Researcher: The target is the outer-membrane lipoprotein LolB from Burkholderiales: MACVSLIQRLALHSLAAIAVCTGVGCAQYSGLQAKPSVDGAERWQGRIAVLVESSPKQAFSANFDLQGNSQNGQMELSTTLGTTLAQLRWSTQEAQLEAGGTTRTFPSLRELTLAAMGAELPLDALLQWLRGVPASSEGWQSDLREFESGRLNAQRLKPEPRVDLKIIMDR
The starting design is a 75-residue minibinder: MKKLIKISEKPFKKNGKKISELTLELEDGSIWYLYKDIDDDDDDELGLYNASDDKGNFLPSSFPSVEEFLEYLNA

Structure prediction before any mutation:
């Protein structure tokens, strides 16, 4: 059970005050629950940036909360303020993007990531990179030299335009 | 063409993170907010702004600078 979440919102300030009055305040686990992870799947949180080196350049940056694997998973993208930008969900049967109050279905994870973040990302390789495994993916080069400090970089060199990917994982 | 008239910065903390908030007033009277996460340990690595209008609606794109944000609006 993931008890600590960003939903420690305004109620946390009230709960901190009330906890002084009502005994032990478990504010870190205030009863708010993150959605259950998919079958106890791995979870990564951090910041992601995608830069497409077109003319003009295109950039995307967000906080991410990623759970699962390449066959079944989900990812929430949010602003630096915690406002949800997009919710991605995929299985062996479908890939979905929920954003702006609508849900769209895509035929592939690459098309899903293109719609959500502005570039086709090799999510299967990315999930291996997030485990510190230098998985290959056509056209991409990964740089895991700083993985133990929670950082990874990757670049798509082909086809053009170049795509730069940077992730900083929460520790 | 949307031109910047006034810009100000206000740093603050939210959820344990340092955040830079830029407030941009444009010639057409619109107000935009640009937010960048400033982490003492990692503050230069993902130096992109998320942009919001004055109603809290965030753009899906991010921007490395105010100039690139203004180019986006004028595209």
């Amino acid at each position: 059970m993931a008890c600590v979440s960003l939903i420690q919102r305004l109620a946390l300030h009230s709960l901190a005050a009330i906890a002084v009055c009502t005994g032990v305040g478990c504010a870190q686990y205030s009863g708010l629950q993150a959605k259950p992870s998919v079958d106890g799947a791995e979870r990564w949180q951090g910041r992601i940036a995608v830069l497409v080196e077109s003319s003009p350049k295109q950039a995307f940056s967000a906080n991410f909360d990623l759970q699962g694997n390449s066959q079944n998973g989900q990812m929430e993208l949010s602003t630096t303020l915690g406002t949800t930008l997009a919710q991605l969900r995929w299985s062996t049967q479908e890939a979905q993007l929920e954003a702006g109050g609508t849900t769209r279905t895509f035929p592939s994870l690459r098309e899903l990531t293109l719609a959500a973040m502005g570039a086709e990302l090799p999510l299967d390789a990315l999930l291996q990179w997030l485990r510190g495994v230098p998985a290959s993916s056509e056209g991409w080069q990964s740089d895991l030299r700083e993985f133990e400090s929670g950082r990874l970089n990757a670049q798509r060199l082909k086809p053009e335009p170049r795509v730069d990917l940077k992730i900083i994982m929460d520790r | 063409m949307k031109k910047l008239i006034k810009i100000s910065e206000k740093p603050f903390k939210k959820n344990g993170k340092k955040i830079s908030e830029l407030t941009l007033e444009l010639e057409d009277g619109s107000i935009w907010y640009l937010y960048k996460d400033i982490d003492d340990d990692d503050d230069d690595e993902l130096g992109l702004y998320n942009a919001s209008d004055d109603k809290g609606n965030f753009l899906p794109s991010s921007f490395p600078s105010v100039e690139e944000f203004l180019e986006y609006l004028n595209a």
Where do they meet?

Modeller: Mostly on the target's strands, around R47, A49, S61, K166 and I168, and at its loop carrying T80 and L81. The structures and all effects on binding come from a prediction model, not from laboratory tests. Each variant is compared with the template, the best design so far.

Researcher: What happens with N15Q and N50E?

Modeller: The variant comes out behind in the prediction, with no reliable pose. Binder loop residue N15 has no steady contact, but strand residue N50 hydrogen-bonds to the backbone of the target's S61 and T80. Glutamate cannot donate such bonds, which may explain the loss.

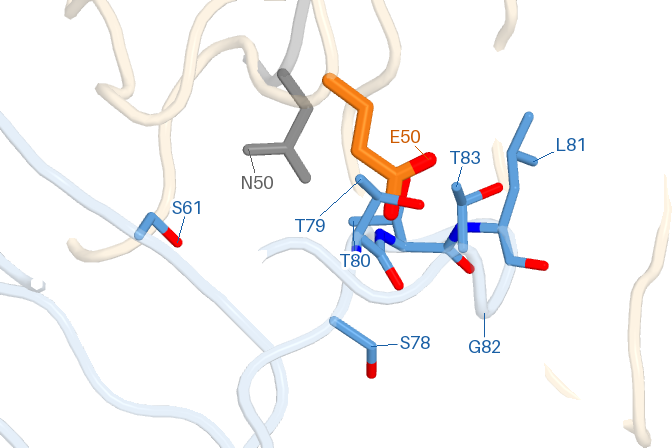
N50E on the earlier pose near target S61, T79 and T80, with the old side chain gray, the new one orange and target residues blue. Each close-up shows one of several predicted models, with close polar atoms joined by dashes; the text counts only contacts that most of the models share.

Researcher: And I19M with L46R?

Modeller: They are predicted to impair binding, and the pose is uncertain. The binder's I19, on a strand, touches target L81, while its loop residue L46 lies against target R47, A49 and K166. Arginine there would face positive neighbours, so repulsion is plausible.

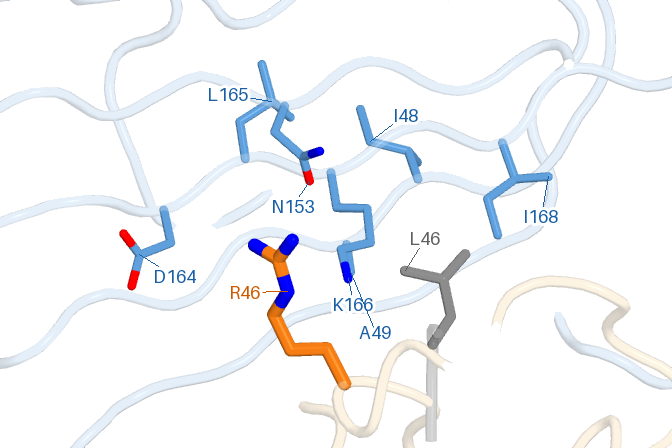
L46R on the earlier pose, near target A49, K166 and I168.

Researcher: What about D44Y and S62A?

Modeller: This pair is predicted to be beneficial and enters the template. In the binder's first helix, D44 has no steady partner, whereas tyrosine rests against target R151, N153 and I168 and hydrogen-bonds to the L152 backbone. Binder A62 loses serine's bond to target S61 but keeps the backbone pairing with A59. The tyrosine looks the likelier contributor, though neither replacement is tried alone.

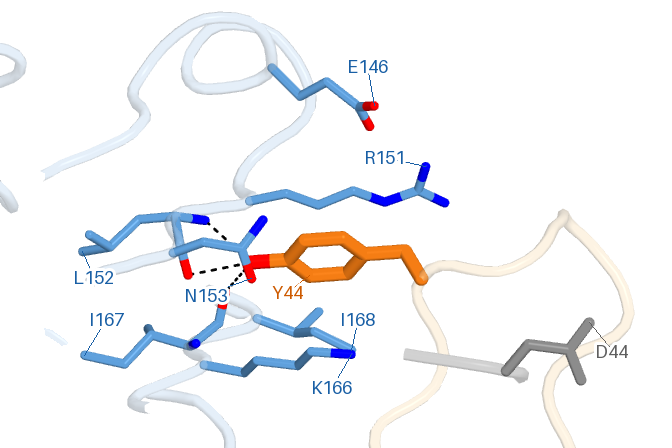
D44Y beside target R151, L152, N153 and I168, with the old binder laid onto the new pose.

Researcher: How do Y35T and D39M fare?

Modeller: They come out far behind in the prediction, without a dependable pose. Binder strand residue Y35 covers target T80 and L81, which threonine may be too small to do. The binder's loop residue D39 only grazes target I168, so its role is unclear.

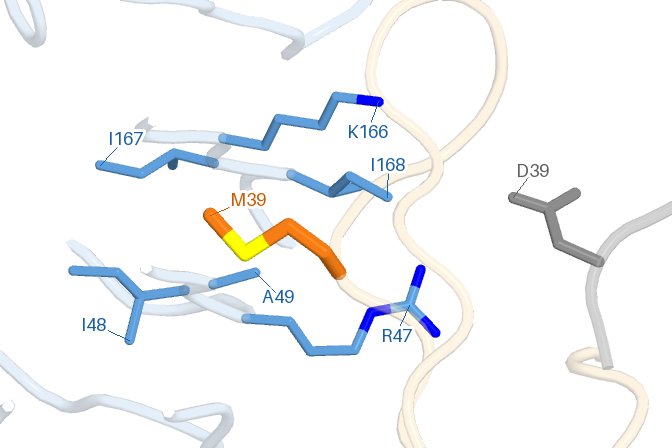
D39M on the earlier pose, near target R47 and I168.

Researcher: And Y35F with L46V?

Modeller: The prediction is strongly deleterious, and no pose is convincing. Phenylalanine keeps the ring but drops the hydroxyl. Valine is shorter than leucine and may fall short of the surface around target A49, K166 and I168.

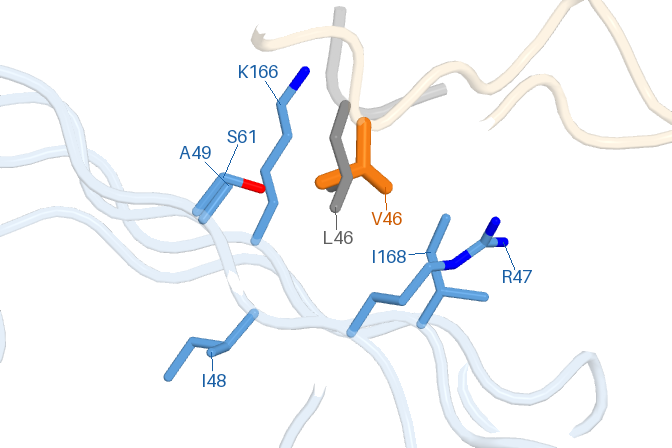
L46V on the earlier pose, near target R47, A49 and K166.

Researcher: What of Y35R and Y44I?

Modeller: They are predicted to impair binding severely, again leaving placement uncertain. Both remove binder rings, one from target T80 and L81, the other from R151, N153 and I168. Neither a flexible charged chain nor a short branched one is likely to give the same cover.

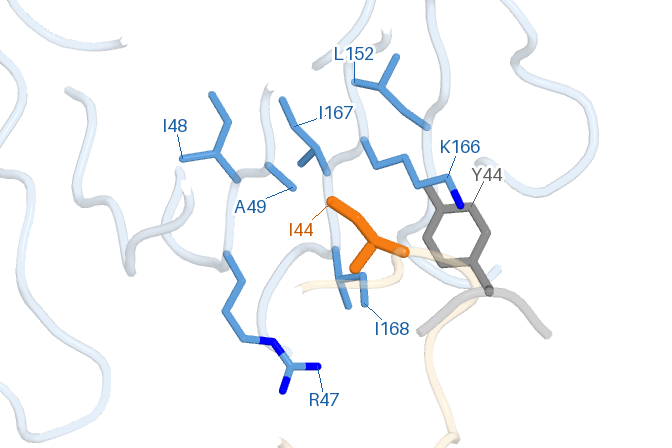
Y44I on the earlier pose, near target L152, K166 and I168.

Researcher: Suppose Y35F comes with E68Q?

Modeller: That variant comes out behind in the prediction. Binder F35 still touches target L81 but not T80, and binder Y44 loses its packing. E68, in the binder's second helix, only brushes target K57, and glutamine makes no steady contact. The milder loss here hints that L46V adds to the earlier damage.

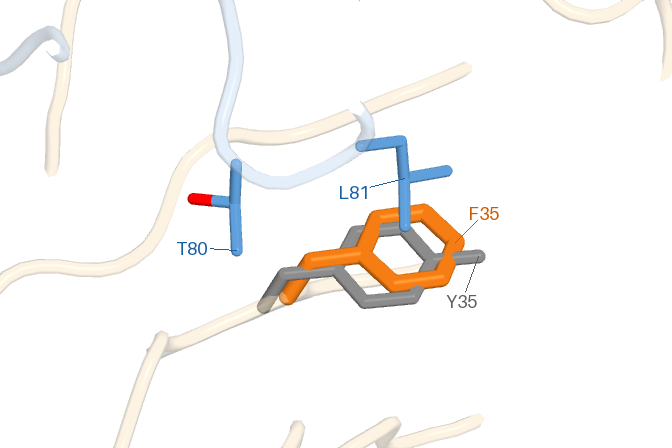
Y35F beside target T80 and L81.

Researcher: And Y44Q with F58I?

Modeller: These are predicted to be deleterious, with no trustworthy pose. Glutamine can hydrogen-bond but lacks tyrosine's flat face. The binder's loop residue F58 sits on target T79 and L81, where isoleucine would offer less surface. Either lost ring could matter.

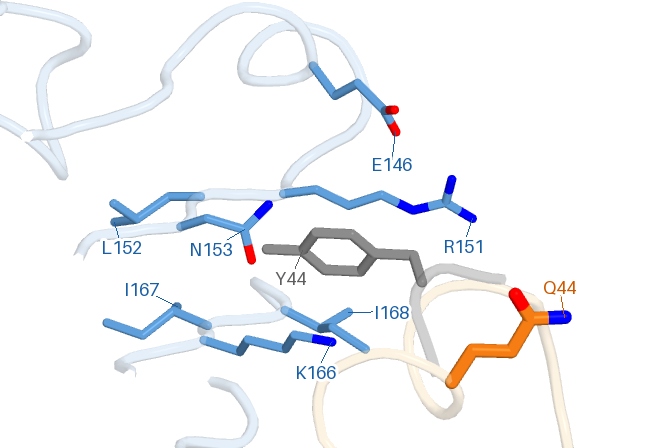
Y44Q on the earlier pose, near target R151, L152 and N153.

Researcher: What does N50Q do alone?

Modeller: It is predicted to improve binding and joins the template. In the preceding template, asparagine bonds to the target's S61 backbone and to T80. Glutamine keeps those bonds, reaches the T80 backbone too, and lies against T79. Given the N50E variant, extra length seems useful when the tip remains a neutral amide.

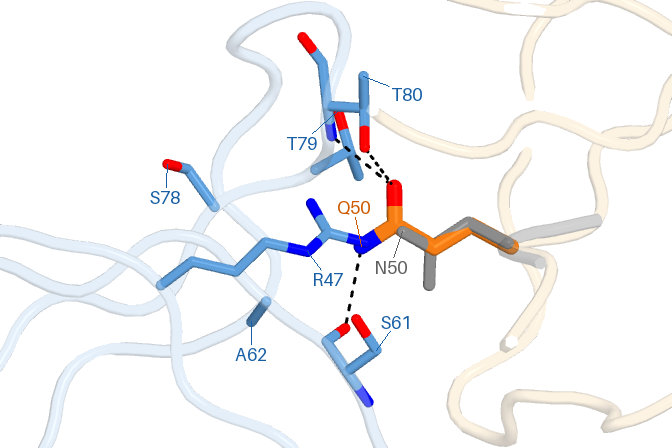
N50Q among target S61, T79 and T80.

Researcher: How about P60V and E68P?

Modeller: They are predicted to be neutral, so the template stays. Valine in the binder's loop meets target F60 more fully than proline does, and binder P68 has no steady contact. Binder E45 gains a salt bridge to target K166, while binder Q50 and A62 give up some contacts, perhaps cancelling the gains.

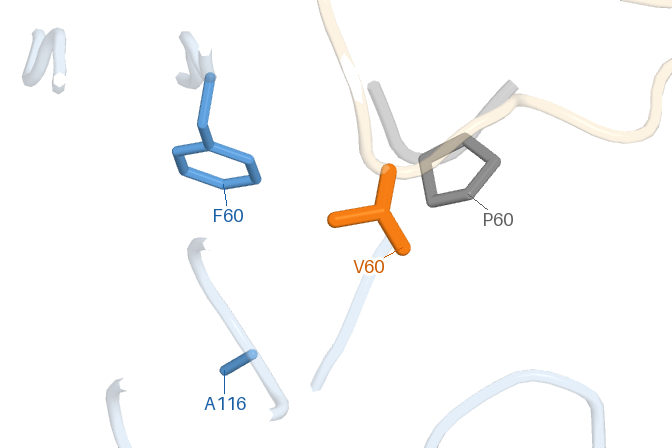
P60V near target F60 and A116.

Researcher: And L46F with F58W?

Modeller: The variant comes out ahead in the prediction and becomes the template. Binder F46 keeps leucine's contacts with target A49 and K166 and extends to L51 and D164. Binder W58 retains target T79 and L81, adding T83 and L85. Both larger rings appear to cover more nonpolar surface, but their shares cannot be separated.

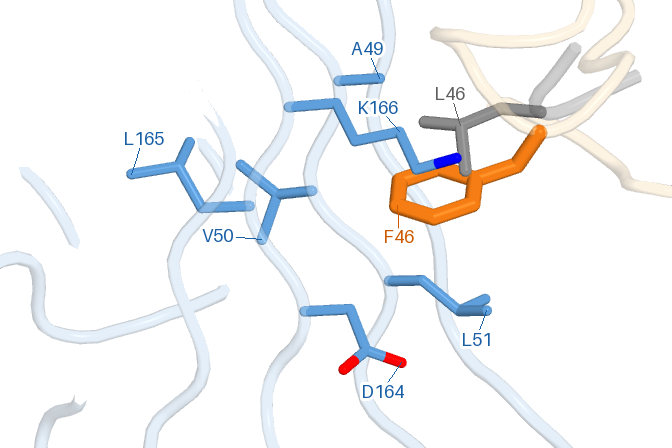
L46F against target A49, L51, D164 and K166.

Researcher: What about I19R and Y35W?

Modeller: Together they are predicted to impair binding. Binder R19 adds a hydrogen bond to target T80, and binder W35 touches T80 and L81 just as tyrosine does. The contacts do not explain this result.

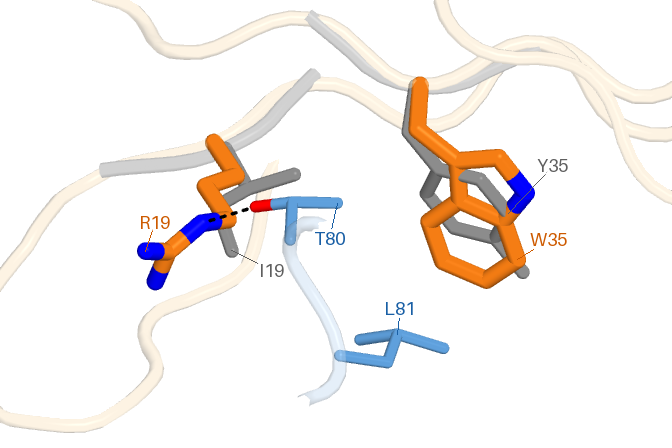
Y35W and I19R beside target T80 and L81, with the old binder laid onto the new pose.

Researcher: And K14H with E45L?

Modeller: The prediction is beneficial, and both enter the template. On the binder's first strand, H14 keeps lysine's contact with target L81 and adds a bond to its backbone. In the helix, L45 trades glutamate's salt bridge with target R47 for packing across R47, A49, K166 and I168, while binder D39 now pairs with R47. Leucine probably suits the nonpolar stems of those charged residues, though histidine may contribute too.

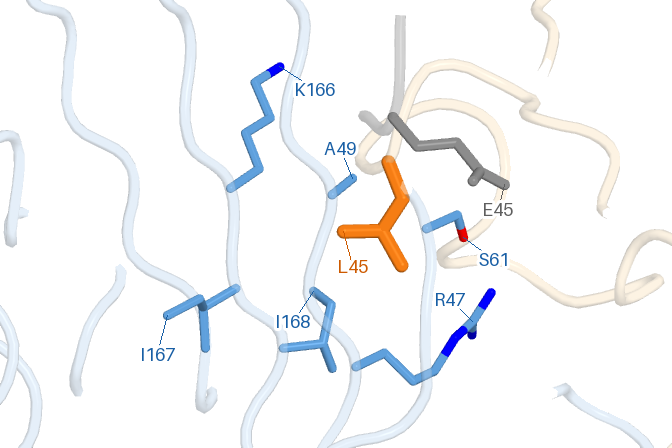
E45L against target R47, A49, K166 and I168.

Researcher: What do N15K and D37A do?

Modeller: The variant comes out level in the prediction and is not kept. Binder position 15 still has no steady partner. Alanine removes binder strand residue D37's salt bridge to target R47 and its hydrogen bond to T80. Possibly binder D39 is enough to balance R47.

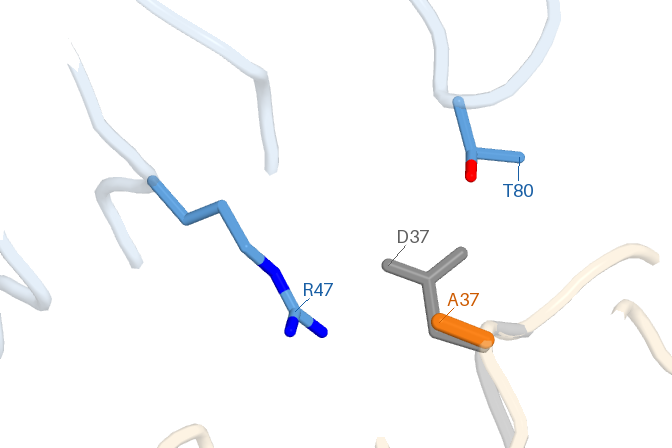
D37A beside target R47 and T80.

Researcher: And D39V with G56F?

Modeller: They come out far behind in the prediction, with no credible pose. Valine cannot keep binder D39's salt bridge to target R47. The binder's G56 bonds through its backbone to target S5, and a bulky ring may distort that loop. Either could be responsible.

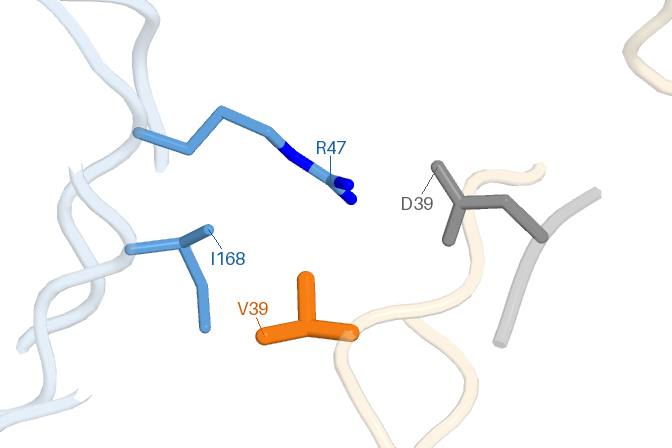
D39V on the earlier pose, near target R47 and I168.

Researcher: Which design is best overall?

Modeller: The one carrying K14H, D44Y, E45L, L46F, N50Q, F58W and S62A, which has a confidently modelled interface and comes out far ahead of the start in the prediction: MKKLIKISEKPFKHNGKKISELTLELEDGSIWYLYKDIDDDDDYLFGLYQASDDKGNWLPSAFPSVEEFLEYLNA

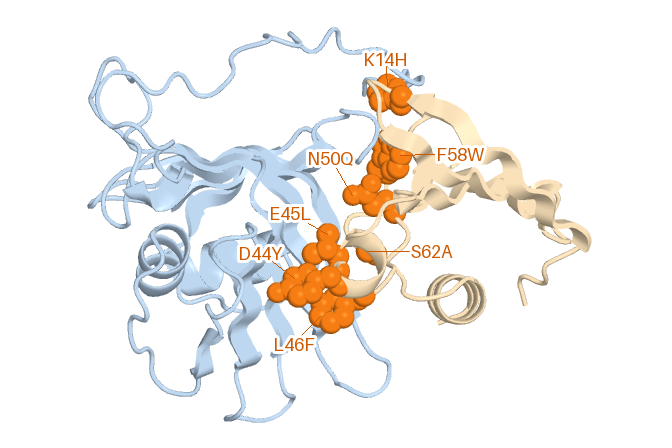
The final complex, with the target pale blue, the binder pale orange and changed side chains as orange spheres.

Researcher: So what does this target want?

Modeller: The predictions favor tyrosine, leucine and phenylalanine at binder positions 44, 45 and 46, covering the target's strands around A49, R151, K166 and I168. Around the target's T80 and L81, they favor binder H14, Y35 and W58, plus a neutral amide, Q50, reaching across to target S61. They also favor an acid near target R47, though binder D37 seems dispensable with D39 present. Most of this evidence comes from paired replacements, so the cautions are tentative: in the binder, avoid replacing Y35, losing the rings at 44 or 58, a small or positive residue at 46, an acid at 50 and bulk at 56.